The starting design is a 93-residue minibinder against ferrous iron transport protein A from Labrys. All structures and binding effects described here are computational estimates that experiments have yet to confirm.

Target sequence: MNNSPTNLPRGGNVVLTASAEAFADEVGIRAALVAANLPLECVVGDWVTVSGCDFAVIRRRWVLADDVASLEITLDHPAGRGLR

Starting binder sequence: SKEYILEMYKGLYAIGKAIAKGLGVSEKEAEKIFVEEAKKFDKKMTPEEREKLMKKLKKGTIDEDELPGFMEKFTKKLRKEAAKKKKKKKKNN

Backbone model:
Amino acid sequence: MNNSPTNLPRGGNVVLTASAEAFADEVGIRAALVAANLPLECVVGDWVTVSGCDFAVIRRRWVLADDVASLEITLDHPAGRGLR
Amino acid sequence: SKEYILEMYKGLYAIGKAIAKGLGVSEKEAEKIFVEEAKKFDKKMTPEEREKLMKKLKKGTIDEDELPGFMEKFTKKLRKEAAKKKKKKKKNN
């Protein structure tokens, strides 16, 4: 099985804040978040749902490496939401 | 010239290609739209403004709100192109 890496985009597109990371670990969805292929239409201020849990988009940042660009989307899990 | 635009703004073009890929728009169509918008933008640039932009891109990261305004116009045109393809796909099933 060697077809997964040939055109693999650089780096992950999802970055978690400390609170989002803690929540994802507690609920057991970190892998789903890292594997999520979020649409480019997600803008700062939007909410996205992954595995039934809501996360806030707080930053969109383009990362340039070797003339290849990848979008880094930072997700936050505000306190008091989804922890219960 | 097309070659000048693509080389001068290759960092922004890399971003444009990534956007096009995510929207399902071909690289050929994305290049065409990018060159069109970037030429207009380049005509209005001073050497100082160009250097400032290049310094930002050289850092290797740029927040979306720091992108030149023509990138928003480019993205809007890509979204229109992607929407046309979605309609055609539904008809052609």

The binder meets the target mainly through its first helix and a short strand. On helix 1, Ala14 rests on target Val68, while Ile15, Ala18 and Ile19 gather around target Trp62. Along the strand and its flanking loops, binder Gly60, Ile62 and Glu64 form backbone hydrogen bonds with target Leu64, Trp62 and Arg60, respectively. Binder Asp63 and Glu64 also form salt bridges with target Arg61 and Arg60. Each trial is compared with the parent sequence, the best design so far, and replacements carry forward only where stated.

## Trial 1: Thr75

Binder Thr75 to Tyr alters a helix 4 residue with no stable target contact. Predicted affinity stays about level with the parent sequence. The tyrosine also fails to engage the target, which probably explains the indifference.

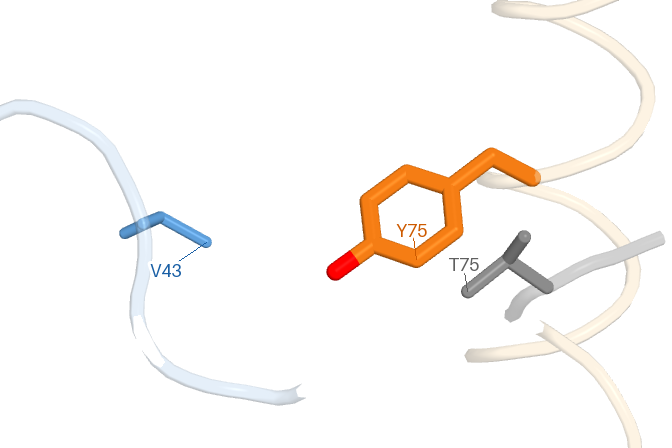
Thr75 to Tyr is shown with target Val43, with the old side chain gray, the new one orange and target residues blue. Dashes in these pictures mark polar contacts in a single prediction; only those that persist from model to model count as bonds in the text.

## Trial 2: Lys10 and Leu57

Binder Lys10 to Ile changes a residue grazing target Asp67, and Leu57 to Asp changes a helix 3 residue lying against target Leu64. With both replacements, the binder is predicted to bind less strongly. Ile10 makes no lasting contact, Asp57 hardly reaches target Leu64, and binder Ala14 leaves target Val68. Placing a charge beside a leucine is a plausible cause, although neither replacement is isolated.

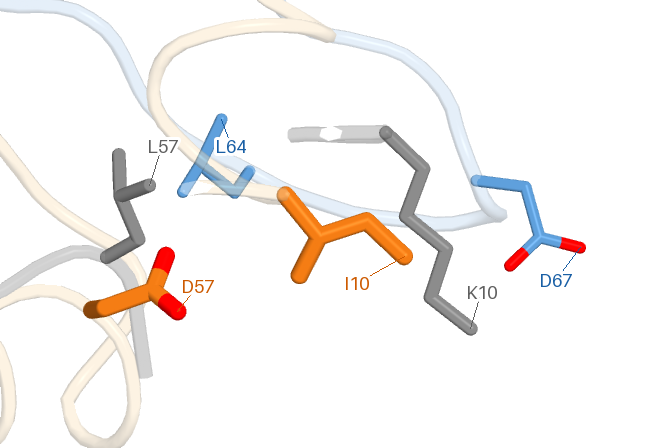
Leu57 to Asp and Lys10 to Ile are shown with target Leu64 and Asp67.

## Trial 3: Lys10 and Glu64

Binder Lys10 to Ala, beside target Asp67, accompanies Glu64 to Asp, which shortens the partner of target Arg60. The modelled interface binds about as well as before. Ala10 is out of contact, while Asp64 keeps the backbone bond and salt bridge and adds a hydrogen bond to target Trp62. Either acid appears to suit this site.

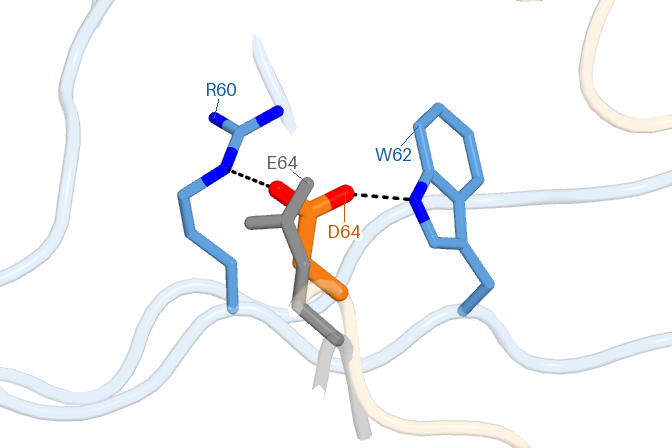
Glu64 to Asp is shown with target Arg60 and Trp62.

## Trial 4: Lys21

Binder Lys21 to Ala trims a helix 1 side chain that brushes target Asn7. Here the replacement keeps predicted binding roughly steady. The contact disappears, suggesting that it contributes little.

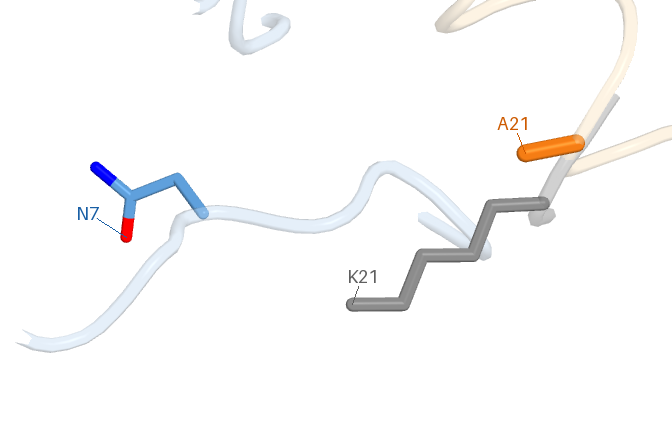
Lys21 to Ala is shown with target Asn7.

## Trial 5: Ala18

Binder Ala18 to Asn changes a helix 1 residue seated against target Trp62. The complex is predicted to hold far less tightly than with the parent sequence. No reliable binding pose emerges, so the new contacts are unknown. A polar amide may be costly to bury against the tryptophan ring without hydrogen-bonding partners.

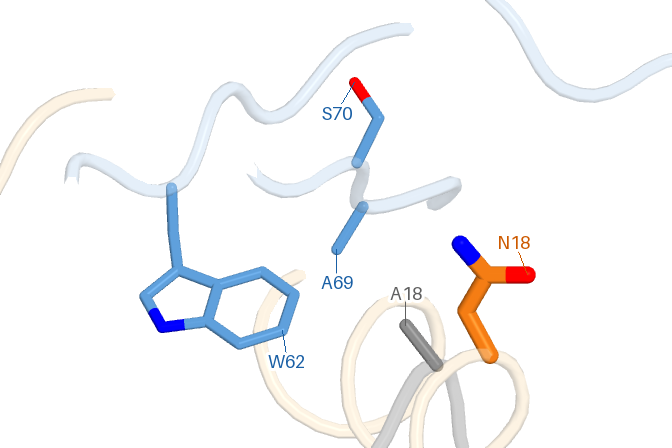
Ala18 to Asn is overlaid on the parent pose, with target Trp62, Ala69 and Ser70.

## Trial 6: Gly22

Binder Gly22 to Tyr adds a side chain where helix 1 only skims target Leu40. Predicted affinity rises, and the variant becomes the parent sequence. The tyrosine lies against two target loop segments, Pro9 through Gly11 and Pro39 through Glu41, and hydrogen bonds to target Glu41 and the backbone of Leu40. The gain likely comes from covering unused surface with a ring that also carries a polar hydroxyl.

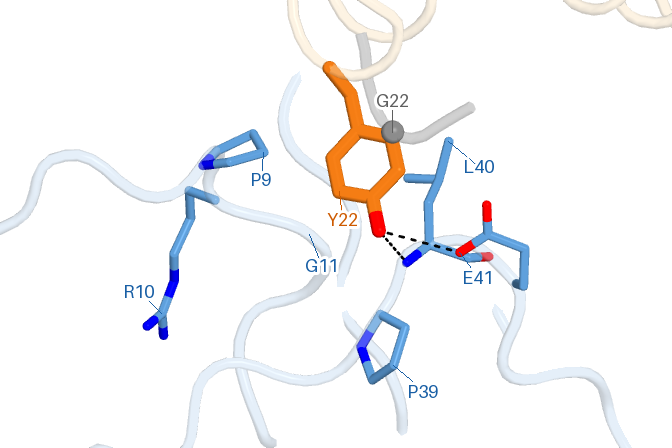
Gly22 to Tyr is shown with target Pro9, Arg10, Gly11, Pro39, Leu40 and Glu41.

## Trial 7: Lys21

Binder Lys21 to Ala is repeated in the new parent sequence, where the lysine has no persistent target contact. The binder is expected to bind with essentially unchanged strength. Alanine makes no contact either, consistent with a position outside the working interface.

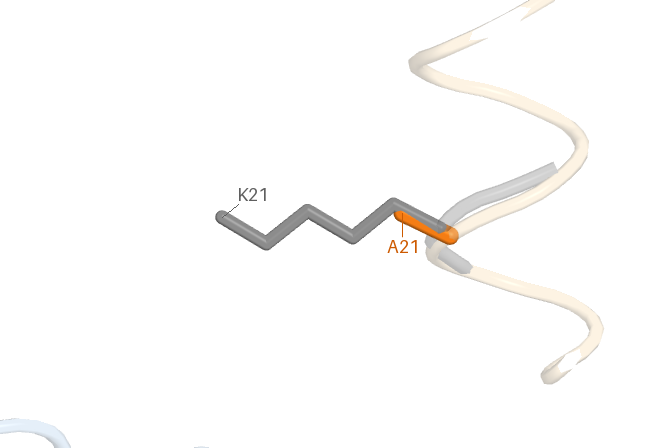
Lys21 to Ala is shown with no target residue near enough to draw.

## Trial 8: Ile15 and Ile19

Binder Ile15 to Val shortens a residue touching target Trp62, Leu64 and Ala69, while Ile19 to Met changes one touching target Leu40 and Trp62. The modelled interface binds far worse. The variant cannot be placed on the target with confidence. Both new residues are hydrophobic, so side-chain shape seems to matter, though either replacement could be responsible.

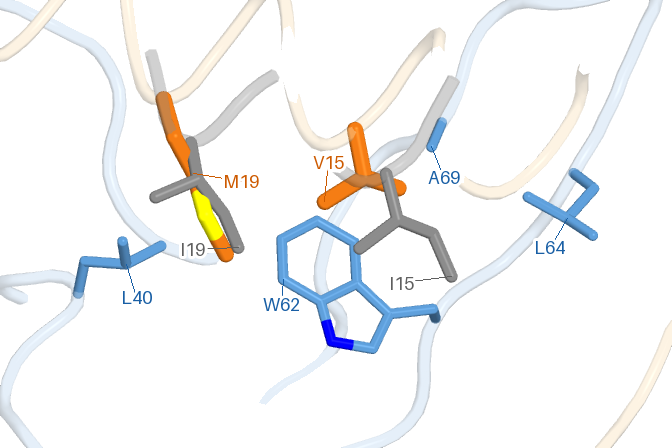
Ile15 to Val and Ile19 to Met are overlaid on the parent pose, with target Leu40, Trp62, Leu64 and Ala69.

## Trial 9: Tyr22 and Met54

Binder Tyr22 to Glu exchanges the ring spanning the target loops, and Met54 to Lys changes a helix 3 residue off the interface. Here the pair lowers predicted binding. Glu22 touches only target Leu40, without the hydrogen bonds, and Lys54 makes no contact. Lost loop coverage is the likely cause, and an acid may also sit poorly near target Glu41.

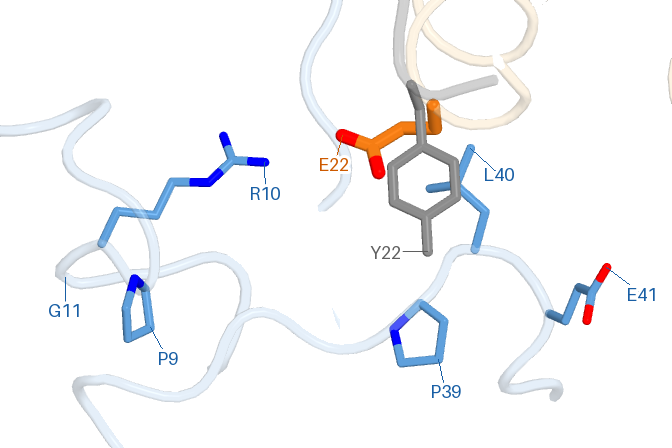
Tyr22 to Glu is shown with target Pro9 through Gly11 and Pro39 through Glu41.

## Trial 10: Glu64

Binder Glu64 to Tyr replaces the acid that pairs with target Arg60 and, in this parent sequence, hydrogen bonds to target Trp62. The computed complex binds less tightly. Tyrosine retains the backbone bond and packing with Arg60 but loses the salt bridge and the bond to Trp62. The carboxylate evidently supplies something that aromatic bulk does not.

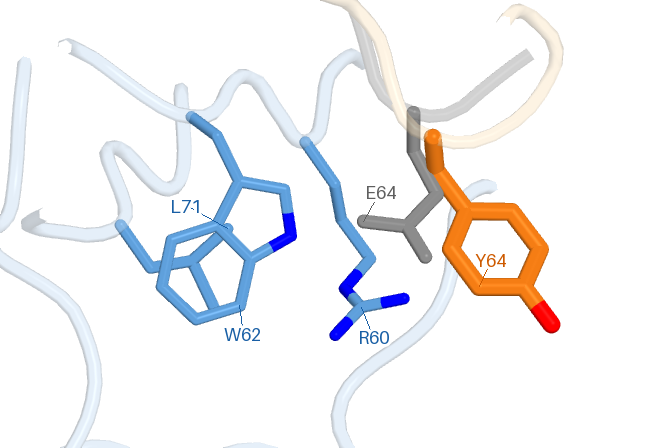
Glu64 to Tyr is shown with target Arg60, Trp62 and Leu71.

## Trial 11: Leu57 and Thr61

Binder Leu57 to Met alters a contact with target Leu64, and Thr61 to Ser alters a strand residue resting on target Arg61 and Val63. Predicted affinity stays about level. Met57 only grazes Leu64, whereas Ser61 keeps both contacts and hydrogen bonds to Arg61. Binder Asp63 loses its salt bridge, and binder Ala14 leaves target Val68. These changes may offset one another, or each may be small.

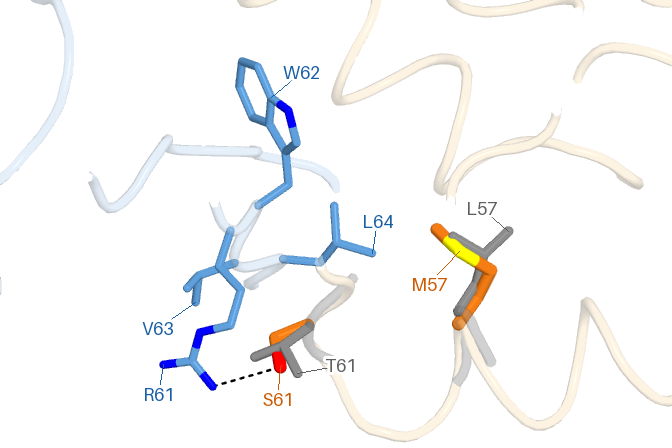
Thr61 to Ser and Leu57 to Met are shown with target Arg61 through Leu64.

## Trial 12: Tyr22 and Glu64

Binder Tyr22 to Ser shrinks the residue covering the target loops, and Glu64 to Asp shortens the acid at target Arg60. The prediction is that this binder probably binds less strongly. Ser22 reaches only target Leu40, and binder Ala18 and Ile19 lose contact with target Ala69 and Leu40, respectively. Asp64 preserves the glutamate's interactions, so any loss more likely stems from the serine.

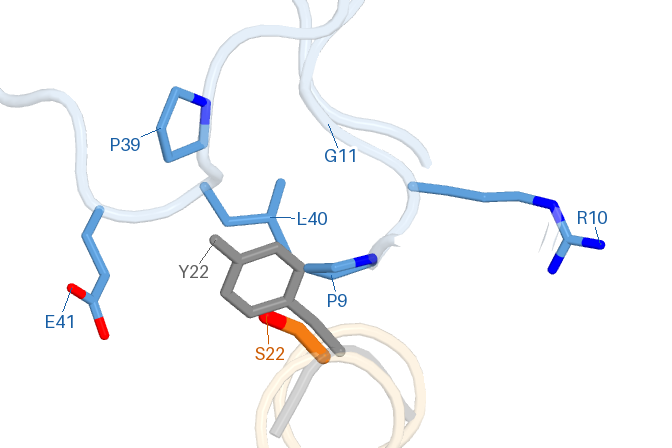
Tyr22 to Ser is shown with target Pro9 through Gly11 and Pro39 through Glu41.

## Trial 13: Lys17 and Glu64

Binder Lys17 to Met changes a helix 1 residue lightly touching target Asp67, and Glu64 to Arg reverses the charge facing target Arg60. The modelled interface binds far worse. Met17 is out of contact, and Arg64 gives up the glutamate's interactions while bringing a positive charge near Arg60. Helix 1 also loses contacts with target Arg10, Asp67 and Ala69. Repulsion is a likely contributor, but the methionine may share responsibility.

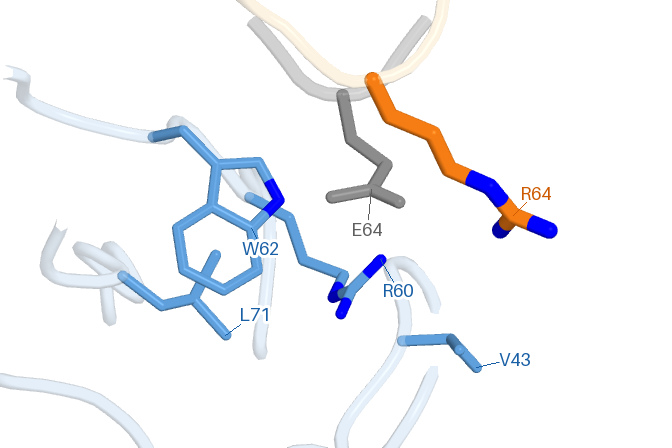
Glu64 to Arg is shown with target Val43, Arg60, Trp62 and Leu71.

## Trial 14: Glu7 and Glu36

Binder Glu7 to Asn, on helix 1, and Glu36 to Lys, on helix 2, change residues that do not engage the target. Here the pair keeps predicted binding about steady. Neither new residue makes a stable contact. A salt bridge appears between binder Arg79 and target Glu41, without evident benefit.

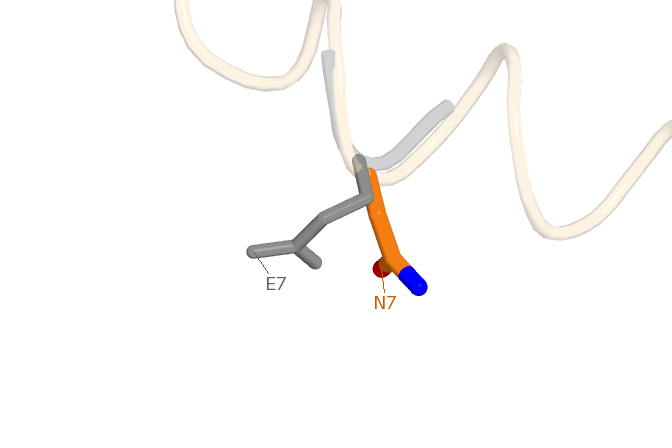
Glu7 to Asn is shown with no target residue near enough to draw.

## Trial 15: Lys17 and Tyr22

Binder Lys17 to Met, beside target Asp67, is combined with Tyr22 to Ser at the target loops. The complex is predicted to hold far less tightly than with the parent sequence. Met17 makes no contact, Ser22 retains only target Leu40, and binder Ala14 and Ala18 leave target Asp67 and Ala69. Losing the ring probably matters. The drop is clearer than in trial 12, hinting at a role for Lys17 that its faint contact does not explain.

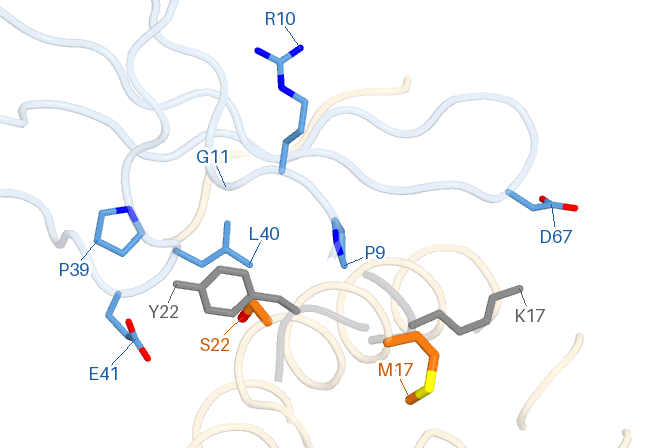
Tyr22 to Ser and Lys17 to Met are shown with target Pro9 through Gly11, Pro39 through Glu41, and Asp67.

## Trial 16: Gly11 and Ile62

Binder Gly11 to Asp changes a helix 1 residue just reaching target Leu64, and Ile62 to Asn changes a strand residue whose backbone pairs with target Trp62. Predicted affinity falls. Asn62 keeps the backbone bond, while Asp11 meets Leu64 but lies close to target Asp67, and binder Ala14 leaves target Val68. Repulsion between the acids, or a polar residue less suited to a strand, could account for the decline.

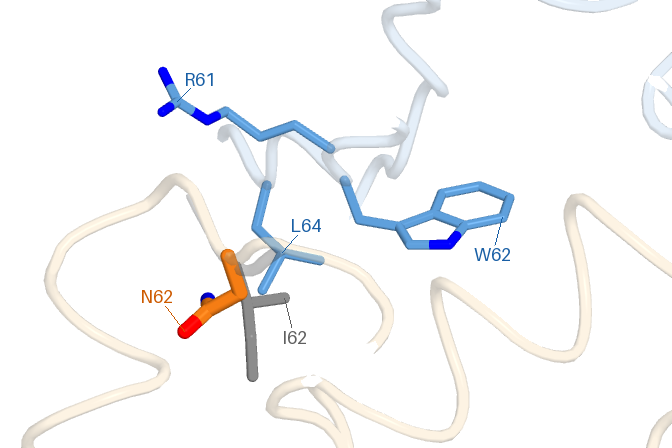
Ile62 to Asn is shown with target Arg61, Trp62 and Leu64.

## Trial 17: Gly11 and Ala18

Binder Gly11 to Lys, at the edge of target Leu64, accompanies Ala18 to Phe, which enlarges a residue touching target Trp62 and Ala69. The binder is predicted to bind more strongly, and both replacements enter the parent sequence. Phe18 keeps those contacts and extends to target Gly11, Leu40 and Ser70, although binder Ala14 and Ile15 leave target Val68 and Ala69. Binder Lys11 still only brushes Leu64. A nonpolar ring filling space beside Trp62 is the likelier source of the gain, and suggests that polarity rather than size disfavors asparagine here, but neither replacement is tested alone.

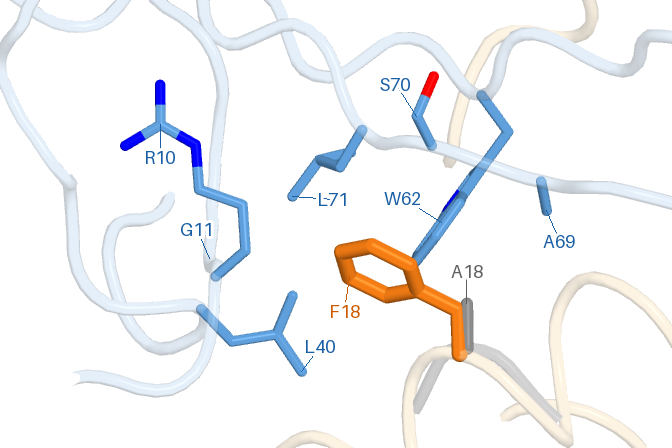
Ala18 to Phe is shown with target residues including Gly11, Leu40, Trp62, Ala69 and Ser70.

## Trial 18: Tyr22 and Ile62

Binder Tyr22 to His puts a smaller ring against the target loops, and Ile62 to Pro changes the strand residue paired with target Trp62. The modelled interface binds far worse. His22 contacts only target Leu40. Pro62 retains a backbone bond and rests on target Trp62 and Leu64, but binder Thr61 leaves target Val63. Added contacts along helix 1 do not compensate. Reduced loop coverage and distortion of the strand by proline may both contribute.

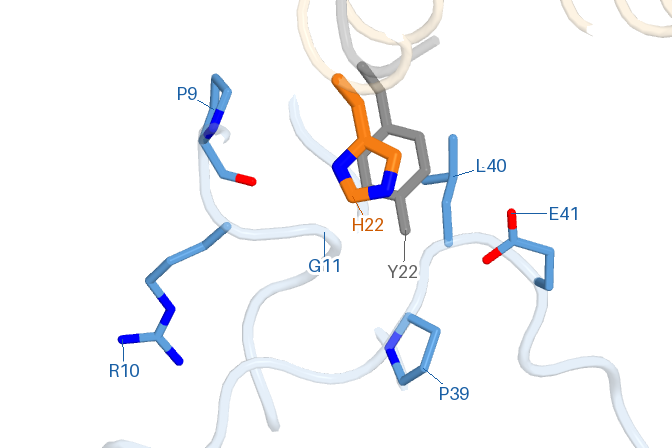
Tyr22 to His is shown with target Pro9 through Gly11 and Pro39 through Glu41.

## The resulting design

The best design carries Gly22 to Tyr, Gly11 to Lys and Ala18 to Phe. It is predicted to bind far better than the starting design, with a confidently modelled interface.

Final binder sequence: SKEYILEMYKKLYAIGKFIAKYLGVSEKEAEKIFVEEAKKFDKKMTPEEREKLMKKLKKGTIDEDELPGFMEKFTKKLRKEAAKKKKKKKKNN

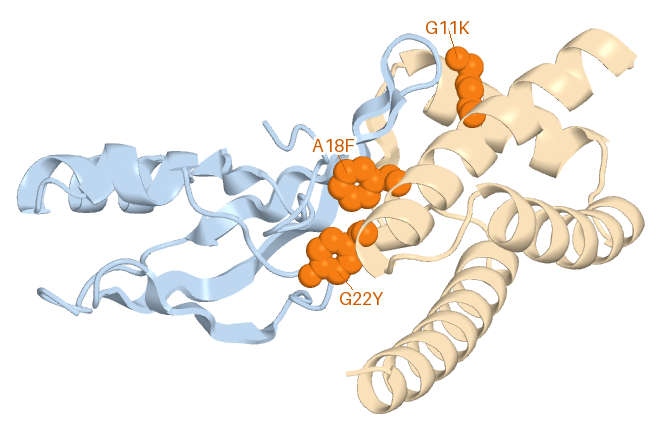
The whole complex is shown with the target pale blue, the binder pale orange and side chains that differ from the start as orange spheres.

The predictions favor a closely fitted hydrophobic helix face around target Trp62, built from binder Ile15, Phe18 and Ile19. Beside it, they favor tyrosine at binder position 22, which spans two target loop segments and hydrogen bonds to target Leu40 and Glu41. Glycine, serine, glutamate and histidine all lack that reach. They also favor backbone pairing along binder positions 60 to 64, ending in Glu or Asp opposite target Arg60, and probably a nonpolar residue at binder position 57 against target Leu64.

Binder positions 7, 21, 36 and 75 tolerate the replacements tried but offer no predicted gain. The predictions argue against asparagine at binder position 18 and against losing the acid at 64. On the less direct evidence of paired replacements, they also discourage shrinking binder Tyr22, reshaping Ile15 and Ile19 together, and placing an acid at 11 or 57, methionine at 17, or asparagine or proline at 62.